# Side chains along a strand pairing with a DUF4314 protein

The surface that the binder covered was an exposed β-strand and its neighbouring loops on a DUF4314 domain-containing protein from Bacillota. The binder, an 89-residue miniprotein, paired its third strand with this edge and brought two loops and a helix up beside it.

Target sequence: MGKVFVDTIVKFTREGDKIPLEIVWDDGRKFQVDRVLDITRAASLKAGGRGIRYKCRVKGKEIYLFFDDDKWFVETENR

Starting binder sequence: SLRDFREIRLRAAGASRSPDNTVGVRQSDDDDSLIVRNFAAANAAAGPNGAEADLIDRDGSVRRVSVSEPLSLDYRSLRRIAEEAIRAA

In silico complex, binder last:
Amino acid sequence: MGKVFVDTIVKFTREGDKIPLEIVWDDGRKFQVDRVLDITRAASLKAGGRGIRYKCRVKGKEIYLFFDDDKWFVETENR
Amino acid sequence: SLRDFREIRLRAAGASRSPDNTVGVRQSDDDDSLIVRNFAAANAAAGPNGAEADLIDRDGSVRRVSVSEPLSLDYRSLRRIAEEAIRAA
């Protein structure tokens, strides 16, 4: 299990929310975020959890995208 | 108006020109939200000493201006800096 840091295209709302719109992989591949299904603070998932977890629909699949310390990443068993 | 531009690219004042230190900003088509790309460069683009802005016109032509507002990665700062850059151009 490892973190894969990604770039993103992010919508900044007037209210201060950051909504991921597109994931950009380190090889340049781009994946549209079709829908954000759930937003959960990591602290509510476990003690000491940091940042925000976004459950995203991407290409017909559900993935978790994380935002912590001004960085976006996914966790995967495969790179 | 920010809608008149394809994108406004921002980097910290004094930073060399590089994709690694430049954040792109445009206005959402639907509302007053901002669409920010190259978020990974955010920490390198932020700085207290103002910013350099590239205003990318819809036809691709570029105007460059310097602005004195500090660059930070939040809605209010990005909108303020982009709008100041437009006024300066």
């Amino acid at each position: 299990m490892g973190k894969v840091f990604v770039d993103t295209i992010v919508k900044f709302t007037r209210e201060g929310d950051k909504i991921p719109l597109e994931i950009v992989w380190d090889d340049g591949r781009k994946f549209q975020v079709d829908r954000v299904l759930d937003i959960t603070r990591a602290a509510s998932l476990k003690a000491g959890g940091r940042g925000i977890r976004y459950k995203c629909r991407v290409k017909g699949k559900e993935i978790y995208l994380f935002f912590d310390d001004d960085k976006w990443f996914v966790e995967t068993e495969n790179r | 108006s920010l809608r008149d531009f394809r994108e406004i690219r921002l980097r910290a004042a004094g930073a060399s020109r590089s994709p690694d230190n430049t954040v792109g900003v445009r206005q959402s088509d639907d509302d007053d939200s901002l669409i920010v790309r190259n978020f990974a460069a955010a920490n390198a683009a932020a700085g207290p000493n103002g910013a350099e802005a590239d205003l990318i016109d819809r036809d691709g032509s570029v105007r460059r201006v310097s602005v004195s507002e500090p660059l930070s990665l939040d809605y209010r700062s990005l909108r303020r800096i982009a709008e100041e850059a437009i006024r300066a151009a």

All structures and binding outcomes were computational estimates, and none was measured. Each candidate was made from the baseline, the best design so far, and its swaps were carried forward only if it became the new baseline. Residues belong to the binder unless marked as the target's.

## The third strand and the loop after it

Candidate 1 carried R37→T, at a strand position where arginine rested against target I9. Predicted binding was essentially unchanged. Threonine kept that contact, suggesting that a short side chain could cover the isoleucine adequately.

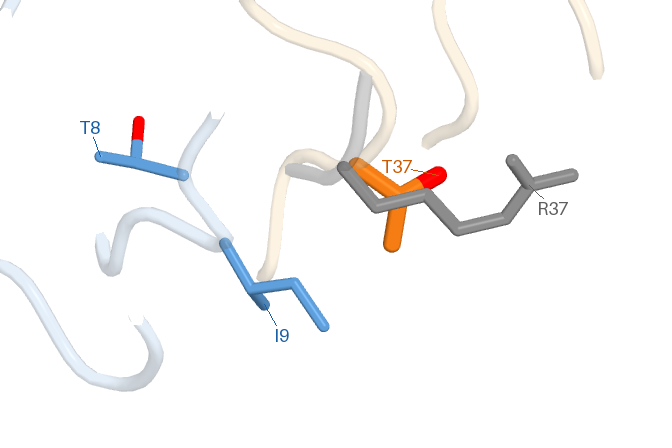
R37→T beside target T8 and I9, with the old side chain in gray, the new one in orange and target residues in blue. The close-ups each come from a single predicted structure, whose polar contacts are dashed; only those that persist from model to model count as bonds in the text.

Candidate 2 combined G24→S, F39→R and D54→E. G24 and D54, in the second and fourth strands, had no lasting target contact, while loop residue F39 made a backbone hydrogen bond to target D7 and lay against target V10, F12, F67, D70 and W72. Predicted binding improved, and this became the baseline. R39 gave up the aromatic packing for a salt bridge with target D7, which R37 now also bridged. N38 gained a backbone pairing with target T8 and a hydrogen bond to the backbone of target D70, while I35 lost target L21. Tighter strand pairing may have helped, but no single swap could be credited.

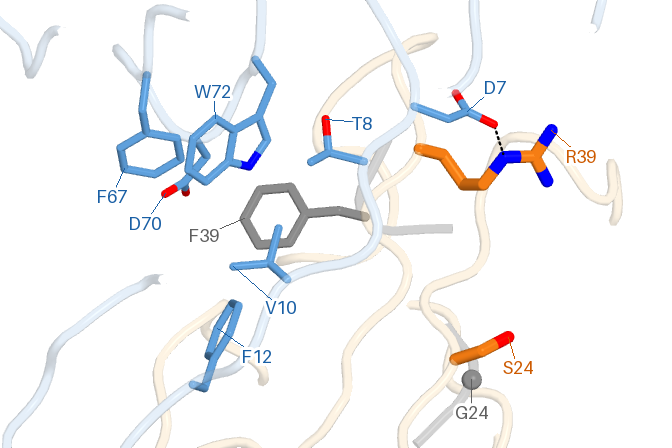
F39→R and G24→S, with target D7, T8, V10, F12, F67, D70 and W72.

Candidate 3 made three loop swaps, T22→S, R39→F and N43→D. T22 had no steady contact, R39 bridged to target D7, and N43 grazed target D69, D70 and K71. The candidate was predicted to bind about as well as the baseline. S22 and D43 held no steady contacts, and F39 leaned on target D7 without regaining its earlier aromatic partners. The salt bridge from position 39 therefore seemed dispensable in this setting.

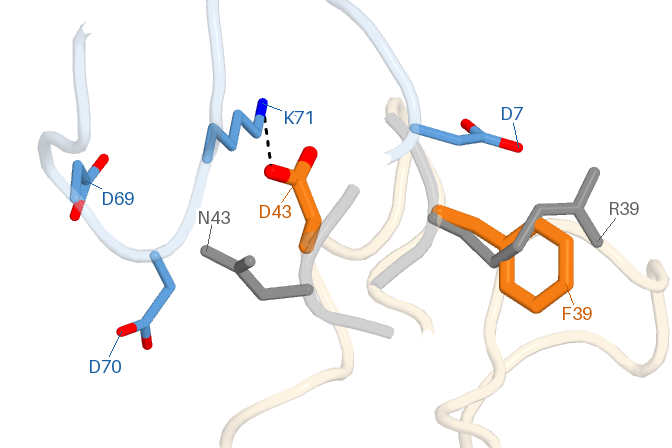
R39→F and N43→D near target D7, D69, D70 and K71.

Candidate 4 repeated R37→T, now that the arginine both touched target I9 and bridged to target D7. Again, predicted binding hardly moved. T37 kept only the isoleucine contact, and N38 lost its bond to target D70, but L73 gained contacts with target F12, F67 and D70. These gains may have offset the losses, or R39 alone may have satisfied the aspartate.

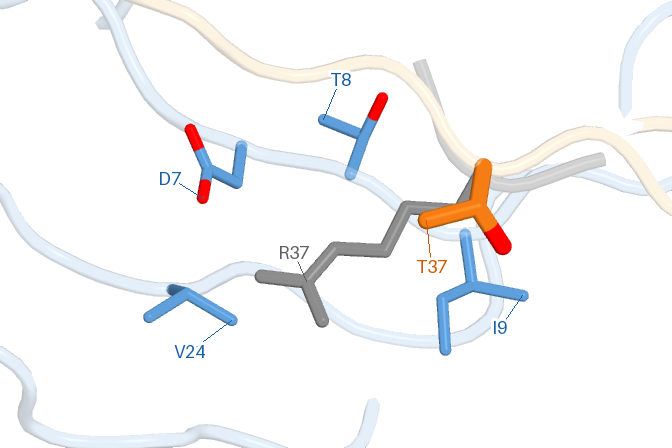
R37→T among target D7, T8, I9 and V24.

Candidate 5 introduced V36→Y in the middle of the strand, where valine paired its backbone with target V10 and packed against target F12. Predicted binding was sharply reduced. Tyrosine retained both interactions and added packing on target V10, so lost contacts could not explain the result. Its large, polar-tipped ring plausibly fitted poorly in a space suited to valine.

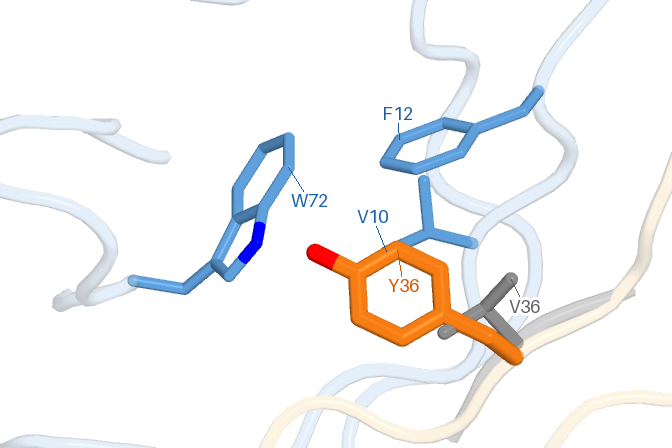
V36→Y with target V10, F12 and W72.

Candidate 6 joined V36→Y to N38→I and R39→Y. V36 met target V10 and F12, R39 bridged to target D7, and N38 bonded to the backbones of target T8 and D70 while resting on target W72. This design was predicted to bind far worse. No reliable bound arrangement emerged from which to read contacts. Y36 had been damaging alone and could have sufficed here.

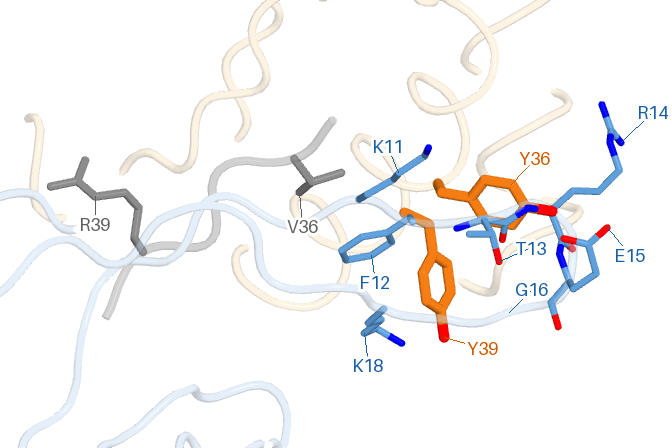
V36→Y and R39→Y laid onto the earlier design's pose, with target K11, F12, T13, R14, E15, G16 and K18.

## The flanking loops, the helix and position 38

Candidate 7 comprised A40→P, Y75→L and L78→A. Loop residue A40 lay against target F5, V6 and D7, with a backbone hydrogen bond to the aspartate. In the helix, Y75 covered target F12, T13 and R14, and L78 touched target F12. Predicted binding fell steeply. Proline, which has no backbone NH, kept the packing but lost the hydrogen bond. L75 reached only target F12, A78 lost steady contact, and N38 lost its bond to target D70. Weakening both the loop's attachment and the helix's cover was a likely cause, though their shares were unresolved.

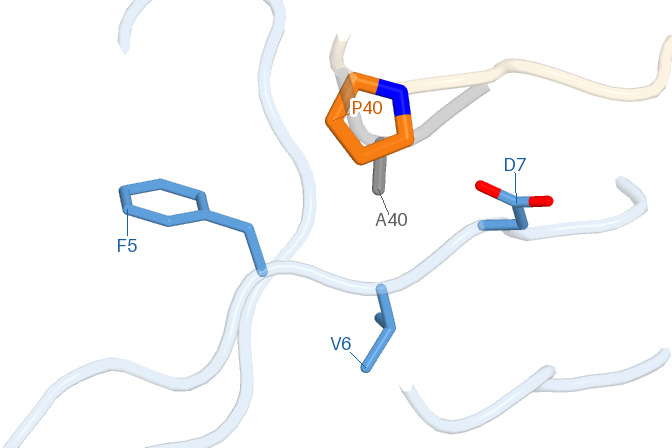
A40→P against target F5, V6 and D7.

Candidate 8 made the single swap N38→Q, lengthening the strand residue that touched target T8, D70 and W72. Predicted binding improved, and Q38 joined the baseline. Glutamine preserved those contacts and added packing on target F12 and a hydrogen bond to target W72, while A42 gained a backbone hydrogen bond to target K71. The extra methylene probably let the side chain lie against the aromatic rings while its amide reached polar partners.

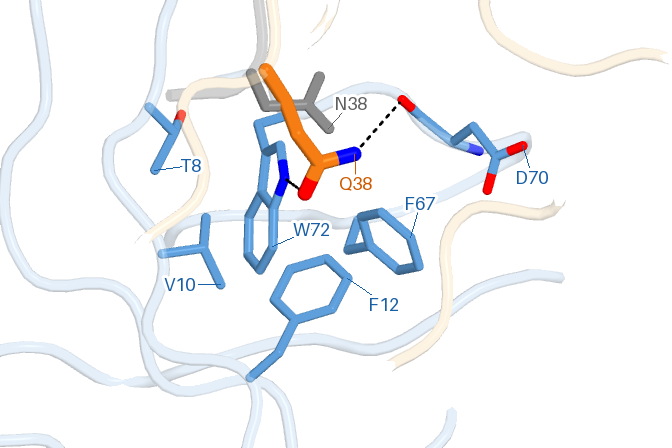
N38→Q among target T8, V10, F12, F67, D70 and W72.

Candidate 9 altered the loops with D31→E, A40→F and A42→W. D31 bridged to target K11, A40 sat against target F5, V6 and D7, and A42 bonded to target K71. The model predicted worse binding. E31 and F40 retained their predecessors' contacts, but W42 traded the hydrogen bond for packing on target D70. R37 also parted from target D7, and D32 stopped packing on target R14. Two bulky rings may have displaced the loop, although neither was tested alone.

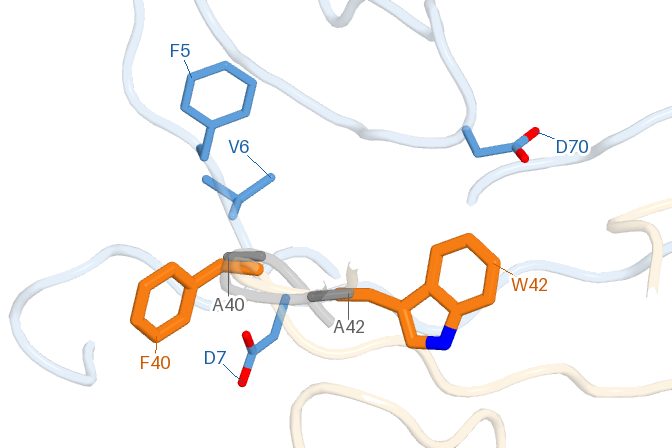
A40→F and A42→W beside target F5, V6, D7 and D70.

Candidate 10 brought together Q38→G, R39→F and E54→D. Q38 engaged target T8, F12, D70 and W72, R39 bridged to target D7, and E54 had no steady partner. Predicted binding was reduced. G38 merely brushed target D7 and T8, F39 made a backbone bond to target D7, and D54 stayed clear. Contacts with target F5, K18 and K71 disappeared, and R37 approached the like-charged target K30. Since F39 had been tolerated earlier, losing the glutamine and its strand pairing was the likeliest cause.

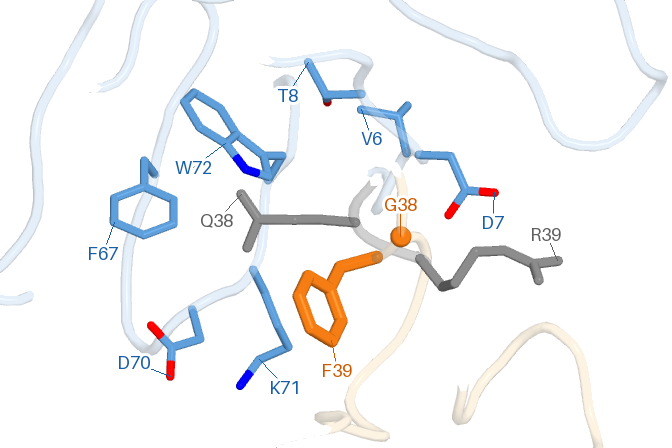
Q38→G and R39→F with target V6, D7, T8, F67, D70, K71 and W72.

Candidate 11 carried L78→F, at the helix position resting on target F12. No clear change in binding was predicted. Phenylalanine kept the same partner, while L73 lost a backbone hydrogen bond to target K18. Either hydrophobic side chain apparently served here.

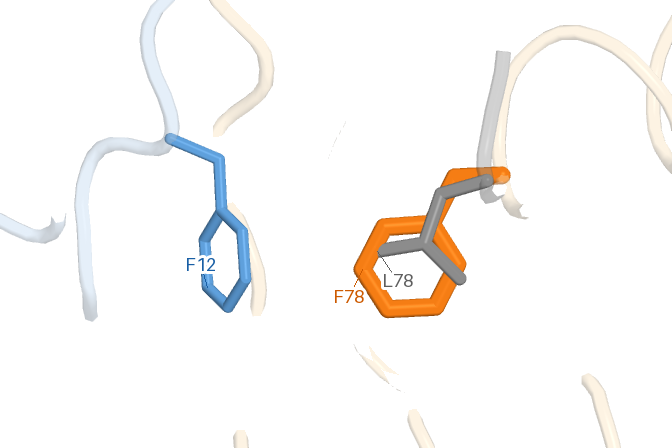
L78→F next to target F12.

Candidate 12 contained D32→G, Q38→E and A40→D. Loop residue D32 bridged to target R14, Q38 touched target T8, F12, D70 and W72, and A40 met target F5, V6 and D7. Predicted binding was greatly reduced. G32 lost the salt bridge, and D40 kept only its backbone bond. E38 gained a bridge to target K18 but lost the bond to the backbone of target D70, as might be expected when a carboxylate replaces a hydrogen-donating amide. A42 also let go of target K71. Adding acids near target D7 and D70 was probably unfavorable, though the loss of D32 could have contributed.

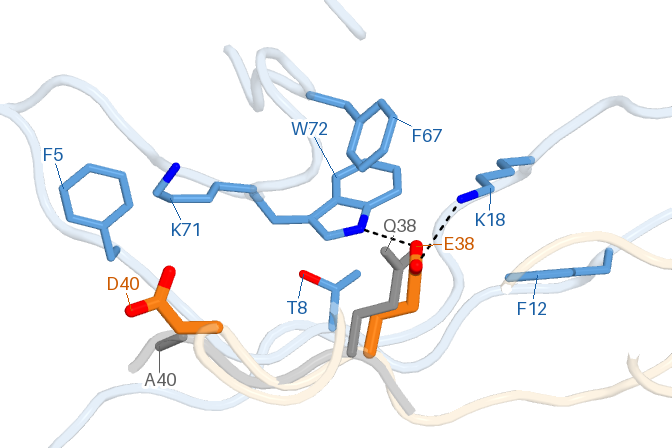
Q38→E and A40→D with target F5, T8, F12, K18, F67, K71 and W72.

## Around target F12 and the interface margins

Candidate 13 combined L34→I, V36→F and Y75→W. L34 paired its backbone with target F12, V36 met target V10 and F12, and Y75 spanned target F12, T13 and R14. It was predicted to bind much worse. All three replacements kept those contacts, and F36 added packing on target V10. However, Q38 lost target F12, and A42 lost target K71. The resemblance to Y36 suggested that a ring at position 36 disturbed the fit.

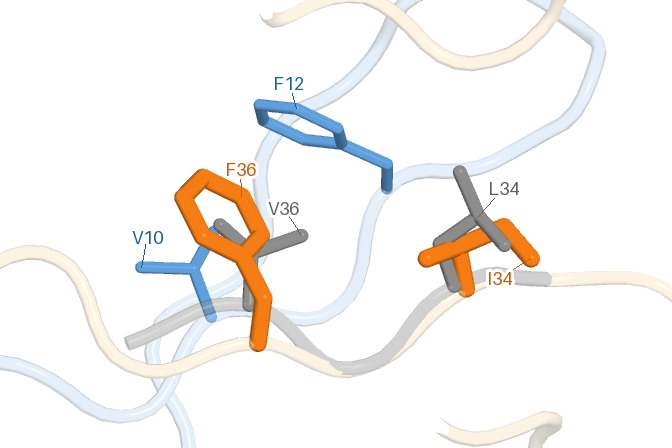
V36→F and L34→I against target V10 and F12.

Candidate 14 placed A46→H at a loop position with no steady target contact. Predicted binding stayed about level. Histidine only skimmed target D70, and A42 lost its bond to target K71, which suggested that this bond mattered little by itself.

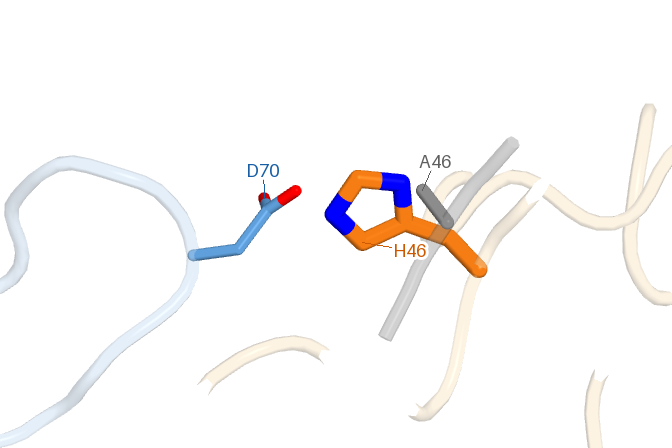
A46→H near target D70.

Candidate 15 consisted of V36→M, R39→M and Y75→F, replacing the residues that met target V10 and F12, target D7, and target F12 through R14, respectively. Predicted binding dropped severely. The complex could not be modelled with confidence, leaving the new contacts unknown. The result fitted a need for valine's shape at position 36 without isolating it.

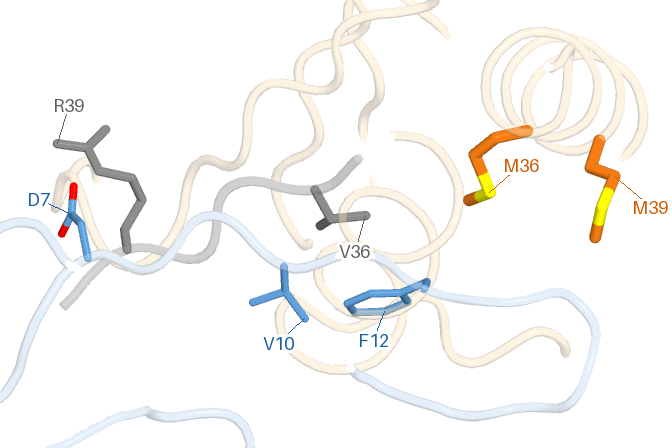
V36→M and R39→M laid onto the earlier design's pose, with target D7, V10 and F12.

Candidate 16 carried D31→T, R37→M and Y75→L. D31 bridged to target K11, R37 bridged to target D7 and touched target I9, and Y75 covered target F12, T13 and R14. Predicted binding was roughly unchanged. T31 left the lysine, but neighbouring D30 took over the bridge, apparently compensating. M37 only packed on target D7, and L75 retained target F12 and R14. This tolerance of L75 pointed toward A40→P or L78→A as the source of candidate 7's decline.

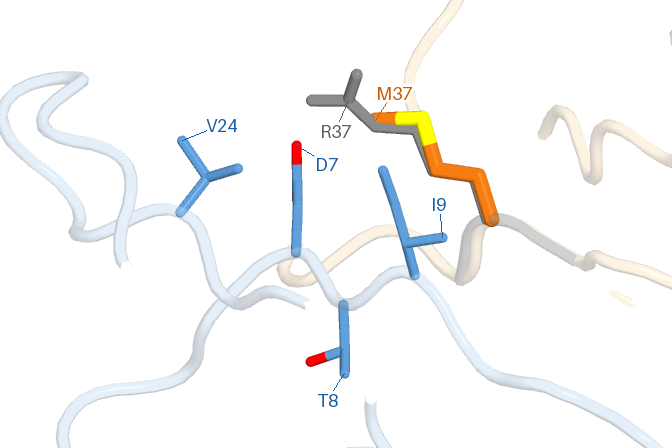
R37→M among target D7, T8, I9 and V24.

Candidate 17 made the swap L34→Y, where leucine met target F12 through its backbone. The prediction for binding remained much the same. Tyrosine preserved that hydrogen bond, although Y75 stopped packing on target F12. A contact made by the main chain presumably left some freedom of side chain.

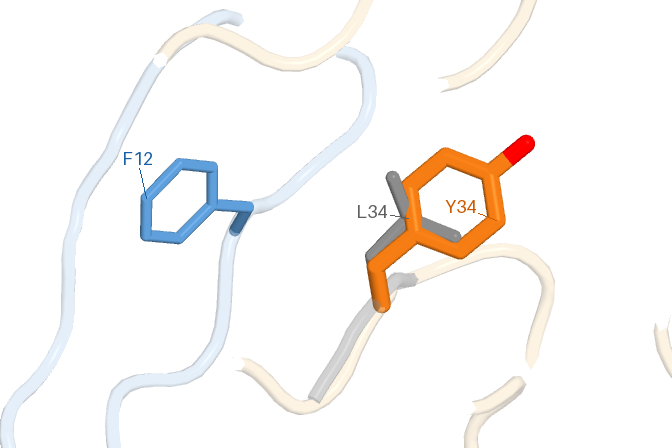
L34→Y beside target F12.

Candidate 18 grouped D31→N, L34→A and V36→I. D31 bridged to target K11, while L34 and V36 paired with target F12 and V10, with V36 also packing on the phenylalanine. Binding was predicted to be far worse. A34 and I36 kept these contacts, N31 just grazed target R14, and D30 again took up the lysine. D32 gained a backbone pairing with target R14, but bonds to target K18 and K71 were lost. The contacts offered no clear explanation. Even one extra carbon at position 36 may have been too much, or A34 may have supported the strand poorly.

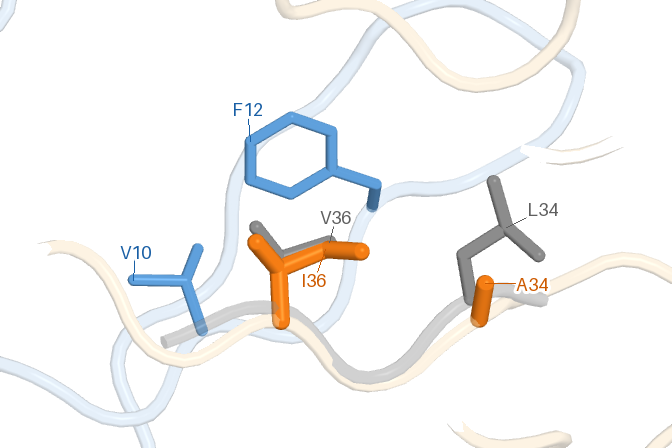
V36→I and L34→A with target V10 and F12.

Candidate 19 changed two loop residues and one helix residue through D20→A, S68→P and A88→R, none of which had steady target contact. Predicted binding showed no real difference. The replacements also stayed off the target, which probably explained the indifference, and only the bond from A42 to target K71 was lost.

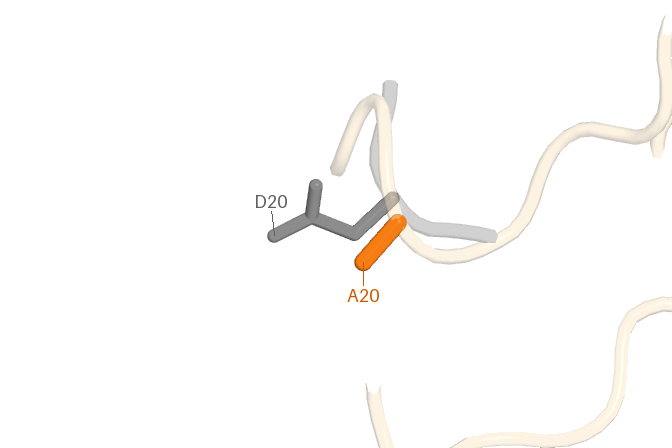
D20→A, with no target residue close enough to be drawn.

## The interface as a whole

The best design was candidate 8, which carried G24→S, N38→Q, F39→R and D54→E. Its interface was modelled with confidence, and it was predicted to bind better than the starting design.

Final binder sequence: SLRDFREIRLRAAGASRSPDNTVSVRQSDDDDSLIVRQRAAANAAAGPNGAEAELIDRDGSVRRVSVSEPLSLDYRSLRRIAEEAIRAA

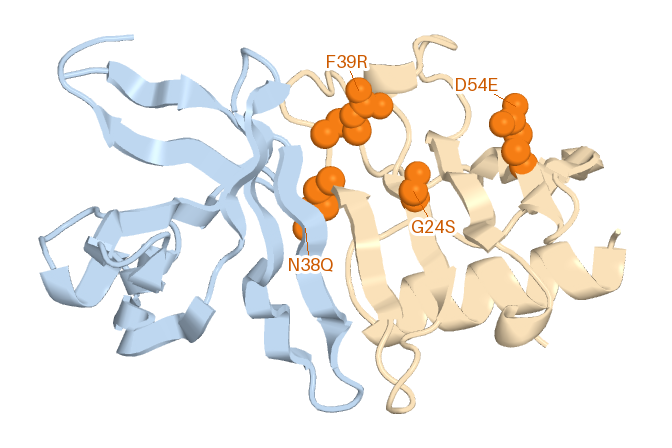
The final complex, with the target in pale blue, the binder in pale orange and side chains that differ from the start as orange spheres.

The predictions favored a strand whose backbone at positions 34, 36 and 38 paired with target F12, V10 and T8. Position 36 appeared to need compact valine: every candidate with a larger residue there was predicted to bind far worse, although only tyrosine was tested alone. Position 38 favored glutamine, a neutral amide long enough to pack on target F12 and W72 while hydrogen bonding to target W72 and D70.

Around this core, the predictions supported a small A40 against target F5, V6 and D7, and hydrophobic cover for target F12 from positions 75 and 78. Acidic loop residues complemented target K11 and R14, and arginines at 37 and 39 complemented target D7, but the bridges from 31, 37 and 39 each seemed replaceable. Position 34 accepted leucine or tyrosine. The main thing to avoid was bulk at 36. On the weaker evidence of combined swaps, the predictions also disfavored glycine or glutamate at 38, proline or aspartate at 40, large rings at 40 and 42, and alanine at 78.